# Shaping an antibody interface against cytochrome b5

The starting design is an antibody Fv that has no reliably modelled position on its target, cytochrome b5 from Flammeovirga. All structures here, and all judgments about binding, are computed rather than measured.

Target: MEKITRSQLSLRNGQDKEEIWVAFEGKVYDMSNSRLWKNGKHYEHWAGQDLTPEMKDAPHTAFVFDKFDPIGELVD

Starting design: VH: EVQLVESGGGLVQPGGSLRLSCAASGFDLLDYGIHWVRQAPGKGLEWVAYIDTYFDIISYADSVKGRFTISADTSKNTAYLQMNSLRAEDTAVYYCARKKVSMFSSSGSRLDYWGQGTLVTVSS VL: DIQMTQSPSSLSASVGDRVTITCRASQSISNYLAWYQQKPGKAPKLLIYSASKLHSGVPSRFSGSRSGTDFTLTISSLQPEDFATYYCQQLYSPFIWTFGQGTKVEIK

Computed backbone of the complex, before any changes:
């Protein structure tokens, strides 16, 4: 599995680069074709971030990532 | 403008069947899930069923499991509630309401638009 | 199963009164609670979501708060159009979304 640094992730916010990537529980997902992440934003959240803290209170969060295969592992 | 229009209600005998429709306009069922919520005469709101086609969630209240089937046709932007083996206690106004599909519960945790309801009466 | 218990079941109040309605969850639901208003013969309308966030177009006299598993809807100065039934709903569960039994607010 590809190793993706936090710097590489942070650029894929749909603004700095066209890609829209998010991380959850150590894995990185490509959301570029998701209608939920329009222009790199989903409600008050920006892509290019590790969303693990934000999703702790949403018990269906692991279920939402079942639709996607991870593209890599998040590393320092 | 956002609209939800329920149809298909009516009078049916116990053990009978009805199919309710929830026609959506002003938004896309690809992006919103649909709840069915019912209200018996003089009673409170009771959640019945939910569907969304983004995360493929289908869920039912225990009181209707095995008798009701929820579905959606995204090409017609319409959700359906097939109600079989109807009982007198199923008599209610049936509302559909939308919930935005979201990766975060706090971002999508509300039913912001409701239809006007369709009356189902189950009586001999 | 998450149970939502509203109190009181009904109350009588005068225009201008401060009205408080409580909803208690049987377990932690974080802030995933919505409040709805329903008038006779009409569909419910969203008032508050995420426990305390005011829905667009809702008058500022409505507010929501949370203390642990207790949630409160407050109307700071009751108006004639506020006589209605109010419902809470939990949206914490991924597959089950329960309502409280309702609180009817009537003219005194």
């Amino acid at each position: 599995m590809e190793k993706i640094t936090r710097s590489q992730l942070s650029l894929r916010n749909g603004q700095d680069k066209e890609e829209i990537w998010v991380a959850f529980e150590g894995k990185v997902y490509d959301m570029s074709n998701s209608r939920l992440w329009k222009n790199g934003k989903h409600y008050e959240h920006w892509a290019g971030q590790d969303l693990t803290p934000e999703m702790k209170d949403a018990p269906h969060t692991a279920f939402v990532f079942d639709k996607f295969d991870p593209i890599g592992e998040l590393v320092d | 403008e956002v609209q939800l229009v329920e149809s298909g209600g009516g009078l049916v005998q116990p053990g009978g069947s009805l199919r309710l429709s929830c026609a959506a306009s002003g938004f896309d069922l690809l992006d919103y899930g649909i709840h069915w919520v019912r209200q018996a005469p003089g009673k409170g709101l009771e959640w019945v069923a939910y569907i969304d086609t983004y995360f493929d969630i289908i869920s039912y209240a225990d009181s209707v499991k095995g008798r009701f089937t929820i579905s959606a046709d995204t090409s017609k932007n319409t959700a359906y509630l097939q109600m079989n083996s109807l009982r007198a206690e199923d008599t209610a106004v049936y509302y559909c309401a939308r919930k935005k599909v979201s990766m975060f519960s706090s971002s999508g945790s509300r039913l912001d638009y409701w239809g006007q309801g369709t009356l189902v009466t189950v009586s001999s | 199963d998450i149970q939502m218990t509203q109190s009181p079941s009904s109350l009588s109040a005068s225009v201008g009164d401060r009205v408080t309605i409580t909803c208690r969850a049987s377990q932690s639901i974080s802030n995933y609670l919505a409040w709805y208003q329903q008038k006779p013969g009409k569909a419910p309308k969203l008032l508050i979501y995420s426990a305390s966030k005011l829905h667009s177009g809702v008058p500022s006299r409505f507010s929501g708060s949370r203390s642990g598993t207790d949630f409160t809807l407050t109307i700071s100065s009751l108006q004639p159009e506020d006589f209605a039934t109010y419902y809470c709903q939990q949206l914490y569960s991924p597959f089950i979304w329960t309502f409280g039994q309702g609180t009817k607010v009537e003219i005194k």

The prefixes H: and L: mark the antibody's heavy and light chains, and unprefixed residues belong to the target. Numbering runs sequentially along each chain. Each variant is made from, and compared with, the best design so far.

## 1. H:I57Y + H:G108S

H:Ile57 lies in CDR-H2 and H:Gly108 in CDR-H3, and neither has assignable contacts. The predicted verdict on the pair is reduced binding, so the starting design stays. The antibody's placement remains uncertain, leaving no structural explanation.

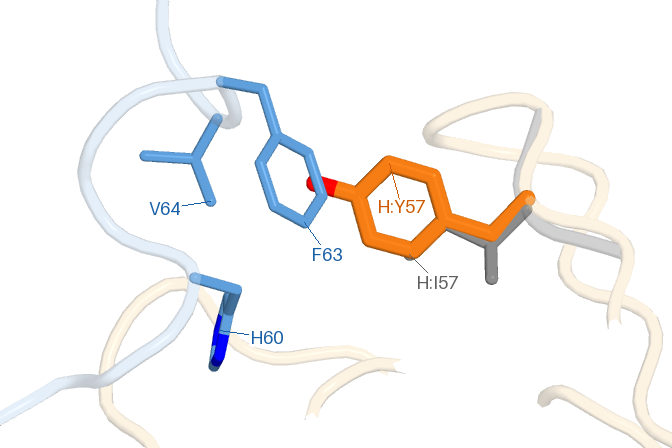
H:I57Y near His60, Phe63 and Val64, with the old side chain gray, the new one orange and target residues blue. Here and below, any dashes link polar atoms that lie close in one sampled model; only those that persist from model to model count as bonds in the text.

## 2. H:Y54E + H:S107H + H:S109Y

One replacement falls in CDR-H2 and two in CDR-H3, again at positions without known partners. This variant's modelled grip is tighter than before, and all three are carried forward.

The antibody now takes up a definite position. H:Glu54 hydrogen-bonds to Ser34 and lies against Arg35 and Leu36. H:His107 contacts Tyr43 and hydrogen-bonds to Glu44, while H:Tyr109 rests on Pro59. An acid near arginine and a ring against proline are both plausible gains, but their contributions cannot be separated.

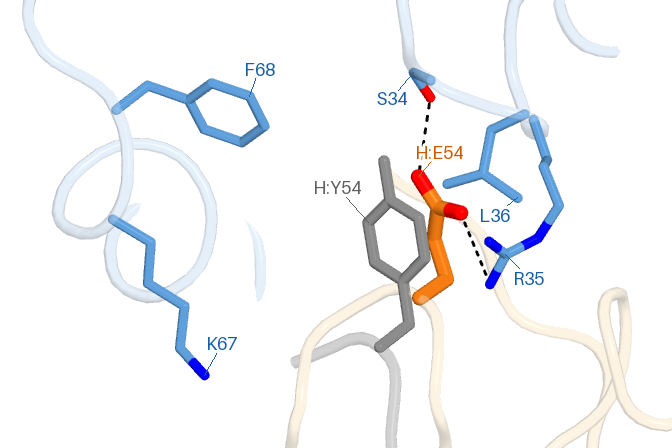
H:Y54E with Ser34, Arg35, Leu36, Lys67 and Phe68.

## 3. H:L30G

H:Leu30, in CDR-H1, leans on Arg35. Its replacement is predicted to bind about as well as the best design so far, and leucine stays. Glycine only grazes Arg35, which suggests that the leucine contact is worth little.

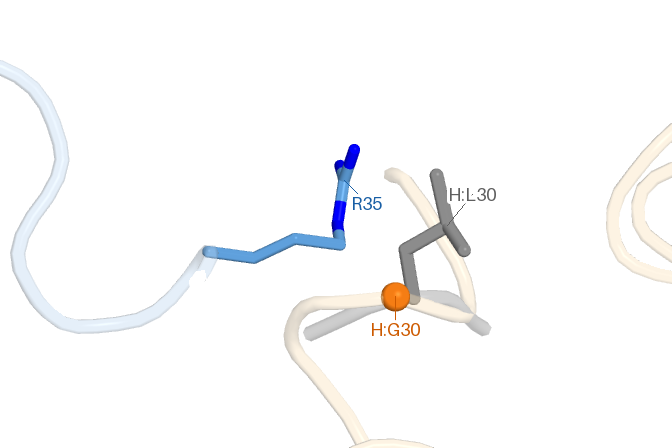
H:L30G beside Arg35.

## 4. H:V101L + H:S105A

In CDR-H3, H:Val101 touches Leu36, while H:Ser105 contacts Asp57 and hydrogen-bonds to the backbone of the target's Glu54. Against the best design so far, computed binding is stronger, and both replacements are kept.

H:Leu101 still meets Leu36. H:Ala105 gives up the hydrogen bonding and sits against Asp57 and Ala58, and H:His107 shifts its hydrogen bond from Glu44 to Tyr43. Better nonpolar fit at either position may outweigh the lost polar contacts.

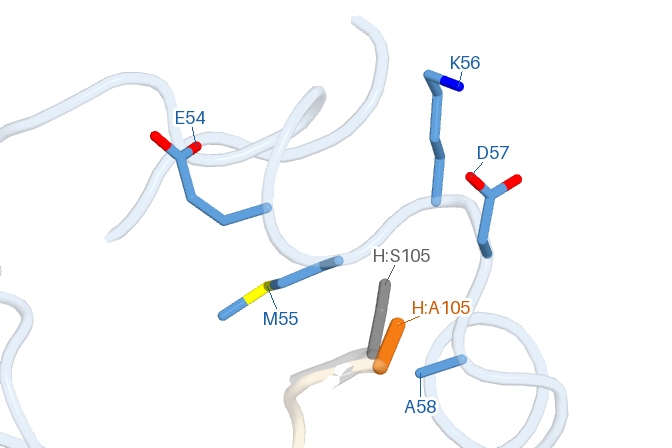
H:S105A with the target stretch from Glu54 to Ala58.

## 5. H:L30N + H:I57K + L:F95R

H:Leu30 contacts Arg35, while H:Ile57 and the CDR-L3 residue L:Phe95 both press against Phe63. With these replacements, the modelled complex seems far more loosely bound, and they are dropped.

No dependable arrangement remains to inspect. Placing two positive charges by the nonpolar ring of Phe63 is a plausible cause, though no single replacement can be blamed.

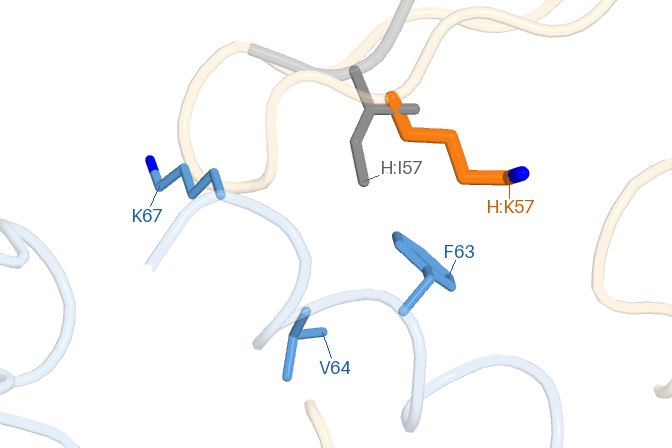
H:I57K with Phe63, Val64 and Lys67.

## 6. H:F55M + L:L91Y + L:Y92F

H:Phe55, in CDR-H2, lies against Leu36 and Val64. In CDR-L3, L:Leu91 has no consistent partner and L:Tyr92 brushes Pro59. The combined change is predicted to hurt binding badly and is discarded.

The antibody again lacks a settled position. Trading a rigid ring for flexible methionine may weaken a hydrophobic contact, but the light-chain replacements could also be responsible.

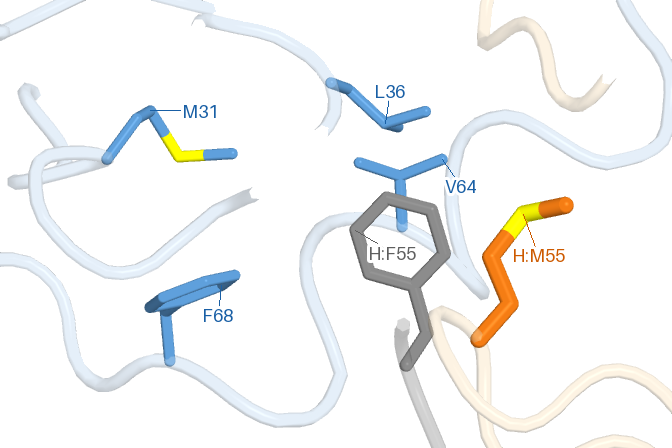
H:F55M with Met31, Leu36, Val64 and Phe68.

## 7. H:E54T + L:S93N

H:Glu54 lies along Ser34, Arg35 and Leu36, hydrogen-bonding to Ser34 and the Arg35 backbone. L:Ser93, in CDR-L3, just reaches His60. The computed verdict is greatly reduced binding, so neither replacement is kept.

The new contacts cannot be assigned. Threonine is shorter than glutamate and uncharged, so it may fail to reproduce those bonds, although its effect is not isolated.

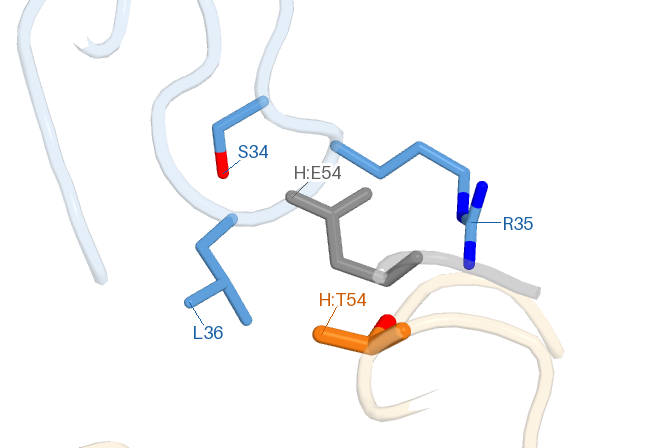
H:E54T with Ser34, Arg35 and Leu36.

## 8. H:L30G + H:F55W

H:Leu30 rests on Arg35, and H:Phe55 on Leu36 and Val64. This variant's predicted grip is far tighter than before, and both replacements go forward.

H:Gly30 scarcely meets Arg35, while H:Trp55 retains both hydrophobic partners. Because H:L30G alone is neutral in variant 3, tryptophan probably supplies the gain, with the caveat that the background has since changed. Its larger ring may cover the nonpolar patch more fully.

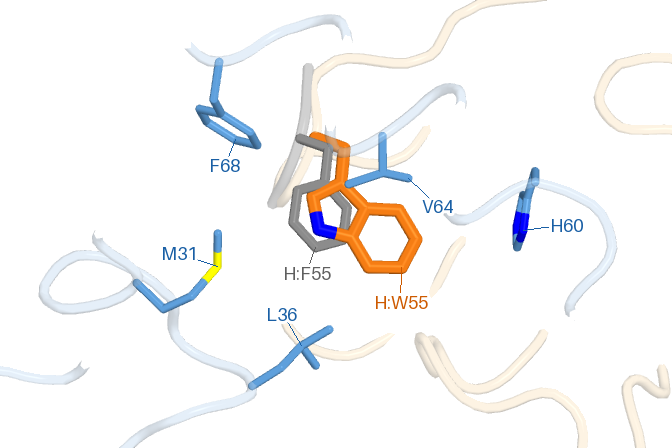
H:F55W with Met31, Leu36, His60, Val64 and Phe68.

## 9. H:K99E + L:L91F + L:W97Y

H:Lys99, in CDR-H3, grazes His60. In CDR-L3, L:Leu91 now brushes Pro59, and L:Trp97 has no lasting target contact. The variant is expected to bind more tightly than the best design so far, and takes its place.

H:Glu99 makes no steady contact, but the backbone of L:Phe91 hydrogen-bonds to His60, and L:Tyr97 and L:Phe95 settle against that histidine. H:Ile57 also reaches Lys67. A snugger enclosure of His60 may explain the joint benefit.

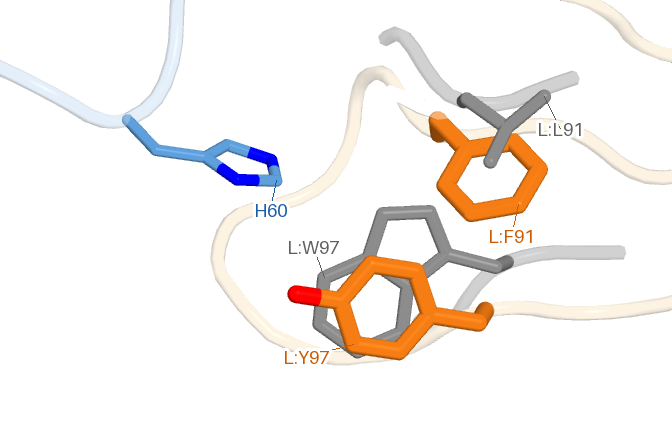
L:L91F + L:W97Y with His60.

## 10. H:D31R + L:F95Y

H:Asp31, in CDR-H1, forms a salt bridge with Arg35, and L:Phe95 contacts His60, Phe63 and Val64. Compared with the best design so far, predicted binding is much weaker, and the pair is rejected.

H:Arg31 hydrogen-bonds to the Arg35 backbone and touches Arg35 and Leu36, but like charges replace the salt bridge. L:Tyr95 keeps His60 and Phe63 while losing Val64. Charge repulsion, a poorly accommodated hydroxyl, or both could account for the loss.

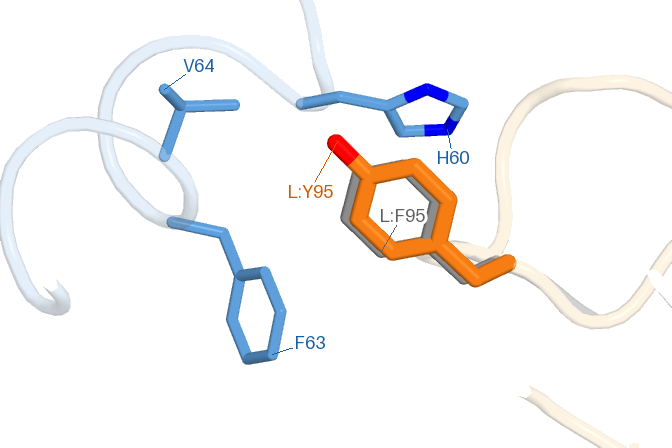
L:F95Y with His60, Phe63 and Val64.

## 11. H:E54Q + H:L101I + L:Y92M

H:Glu54 bonds to Ser34 and the Arg35 backbone, H:Leu101 meets Leu36, and L:Tyr92 skims Pro59 and His60. With these replacements, the computed complex seems more loosely bound, so none is retained.

H:Gln54 preserves the hydrogen bonds, H:Ile101 still meets Leu36, and L:Met92 lies on Pro59. H:Trp55 even gains Phe68, and H:Met103 gains Leu36. These contacts do not explain the decline, though losing a negative charge near Arg35 may contribute.

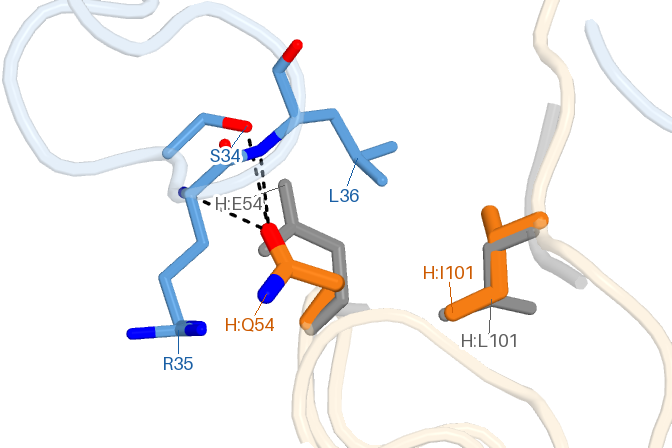
H:E54Q + H:L101I with Ser34, Arg35 and Leu36.

## 12. H:Y109R

H:Tyr109 rests against Pro59. In the model, this change seems to hurt binding severely, and tyrosine stays.

H:Arg109 leaves Pro59 and only grazes His60. The backbone of H:Ser102 gains a hydrogen bond to His60, but that of L:Phe91 loses its own, while H:Ile57 parts from Lys67 and H:Met103 from Thr61. Since this replacement stands alone, it suggests that the ring on Pro59 helps seat the wider interface in a way arginine cannot.

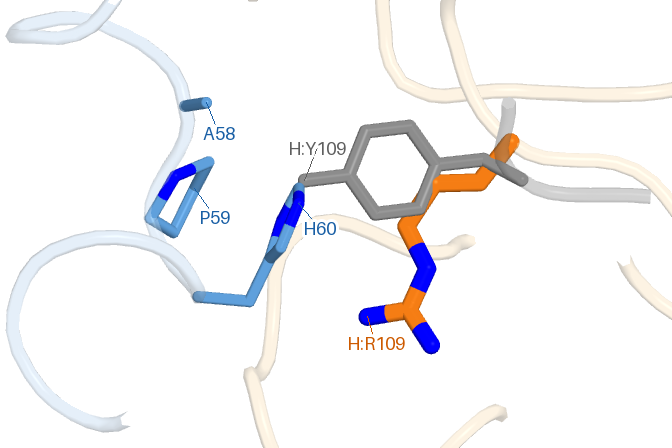
H:Y109R with Ala58, Pro59 and His60.

## 13. H:K100P

H:Lys100, in CDR-H3, lies against Tyr43. The predicted verdict is improved binding, and proline is carried forward.

H:Pro100 itself hardly reaches Tyr43, but the neighbouring H:Leu101 backbone now hydrogen-bonds to it, and H:Trp55 extends to Phe68. Proline restricts backbone rotation, so it may hold the loop in a shape that lets other residues fit better.

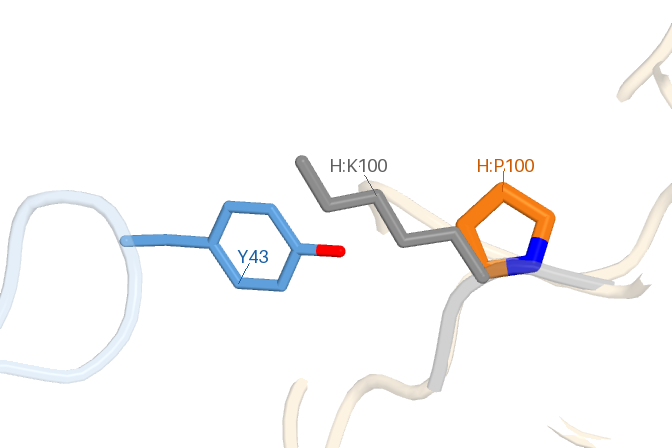
H:K100P beside Tyr43.

## 14. H:S102K

H:Ser102, further along CDR-H3, also contacts Tyr43. This variant's modelled grip is looser than before, so serine remains.

Lysine still touches Tyr43, and H:Ala105 gains a backbone hydrogen bond with the target's Glu54. However, H:Leu101 loses its bond to Tyr43, and L:Tyr92 loses its packing against Pro59. The long, charged side chain may disturb the loop's fit.

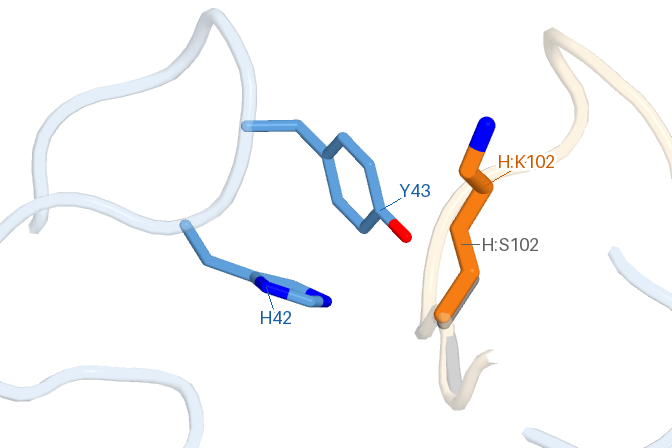
H:S102K with His42 and Tyr43.

## 15. H:D28S + L:F91D

H:Asp28, in CDR-H1, forms a salt bridge with Arg35, and the L:Phe91 backbone bonds to His60. In predicted binding, the variant is probably indistinguishable from the best design so far, and it is not adopted.

H:Ser28 hydrogen-bonds to Arg35, and L:Asp91 keeps the backbone bond, which evidently needs no aromatic ring. H:Tyr109 adds packing and a hydrogen bond at His60, and the H:Ala105 backbone bonds to the target's Glu54. These contacts may offset the lost salt bridge.

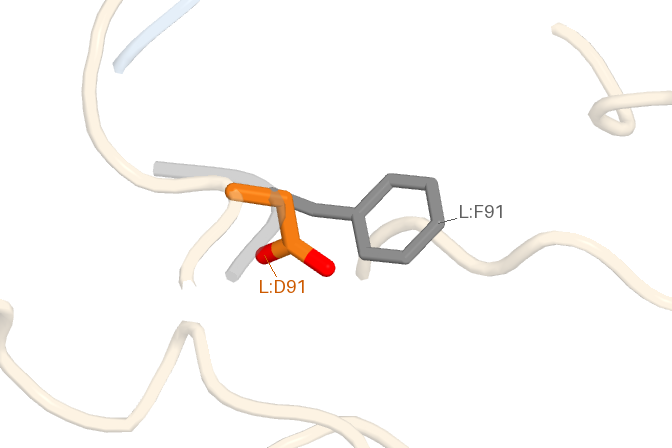
L:F91D, with no target residue near enough to be drawn.

## 16. H:E54Y + H:W55F + L:Y92V

H:Glu54 bonds to Ser34 and the Arg35 backbone, H:Trp55 spans Leu36, Val64 and Phe68, and L:Tyr92 rests on Pro59. Against the best design so far, computed binding is far weaker, and the set is discarded.

H:Tyr54 keeps the Ser34 bond but loses the one to Arg35. H:Phe55 retains only Val64, and L:Val92 scarcely reaches Pro59. Elsewhere, new contacts form with the target's Leu36, Glu54 and His60, while others with Lys67, Thr61 and His60 disappear. Undoing the CDR-H2 replacements plausibly contributes, though the three effects are entangled.

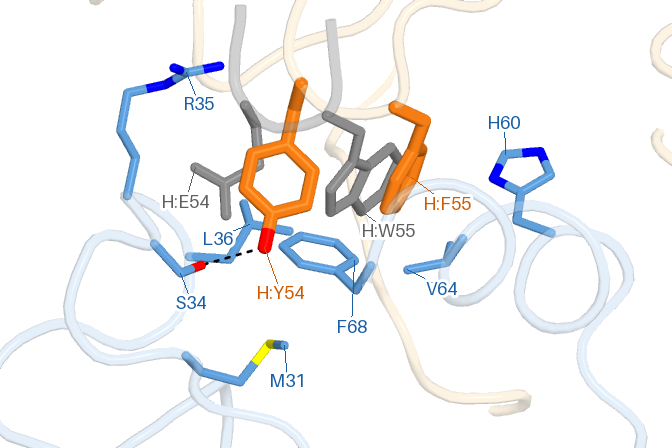
H:E54Y + H:W55F with target residues including Ser34, Arg35, Leu36, Val64 and Phe68.

## The resulting design

Variant 13 is the best overall, with a confidently modelled interface and far stronger predicted binding than the start. It carries H:L30G + H:Y54E + H:F55W + H:K99E + H:K100P + H:V101L + H:S105A + H:S107H + H:S109Y + L:L91F + L:W97Y.

Final design: VH: EVQLVESGGGLVQPGGSLRLSCAASGFDLGDYGIHWVRQAPGKGLEWVAYIDTEWDIISYADSVKGRFTISADTSKNTAYLQMNSLRAEDTAVYYCAREPLSMFASHGYRLDYWGQGTLVTVSS VL: DIQMTQSPSSLSASVGDRVTITCRASQSISNYLAWYQQKPGKAPKLLIYSASKLHSGVPSRFSGSRSGTDFTLTISSLQPEDFATYYCQQFYSPFIYTFGQGTKVEIK

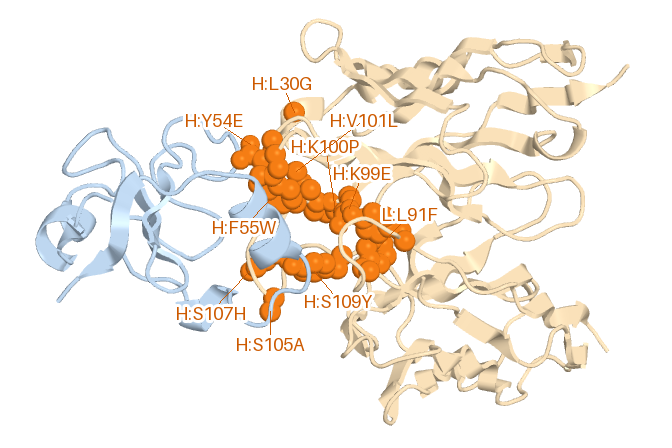
The whole final complex, with the target pale blue, the antibody pale orange and side chains that differ from the start as orange spheres.

## What this target wants from a binder

Around Arg35, the predictions favor acidic side chains: H:Asp28 and H:Asp31 form salt bridges, and H:Glu54 supplies hydrogen bonds. On the nonpolar surface they favor a large aromatic, H:Trp55, across Leu36, Val64 and Phe68, with hydrophobic H:Ile57 and L:Phe95 against Phe63. Rings also suit Pro59 and His60, most clearly H:Tyr109, accompanied by L:Tyr32, L:Tyr92 and L:Tyr97.

In CDR-H3, they favor a constraining H:Pro100 and a small H:Ser102, with H:Leu101 and H:His107 bonding to Tyr43 through their backbones. H:Met103 and H:Phe104 pack broadly against a region including Trp37, His42 and Met55, although no variant tests them.

The models tolerate glycine in place of H:Leu30, and the pair H:D28S + L:F91D. They disfavor long, positive side chains in place of H:Ser102 or H:Tyr109. Less certainly, because the evidence comes from combined replacements, they also disfavor positive charge facing Arg35 or Phe63, loss of the H:Glu54 carboxylate, and a smaller side chain in place of H:Trp55.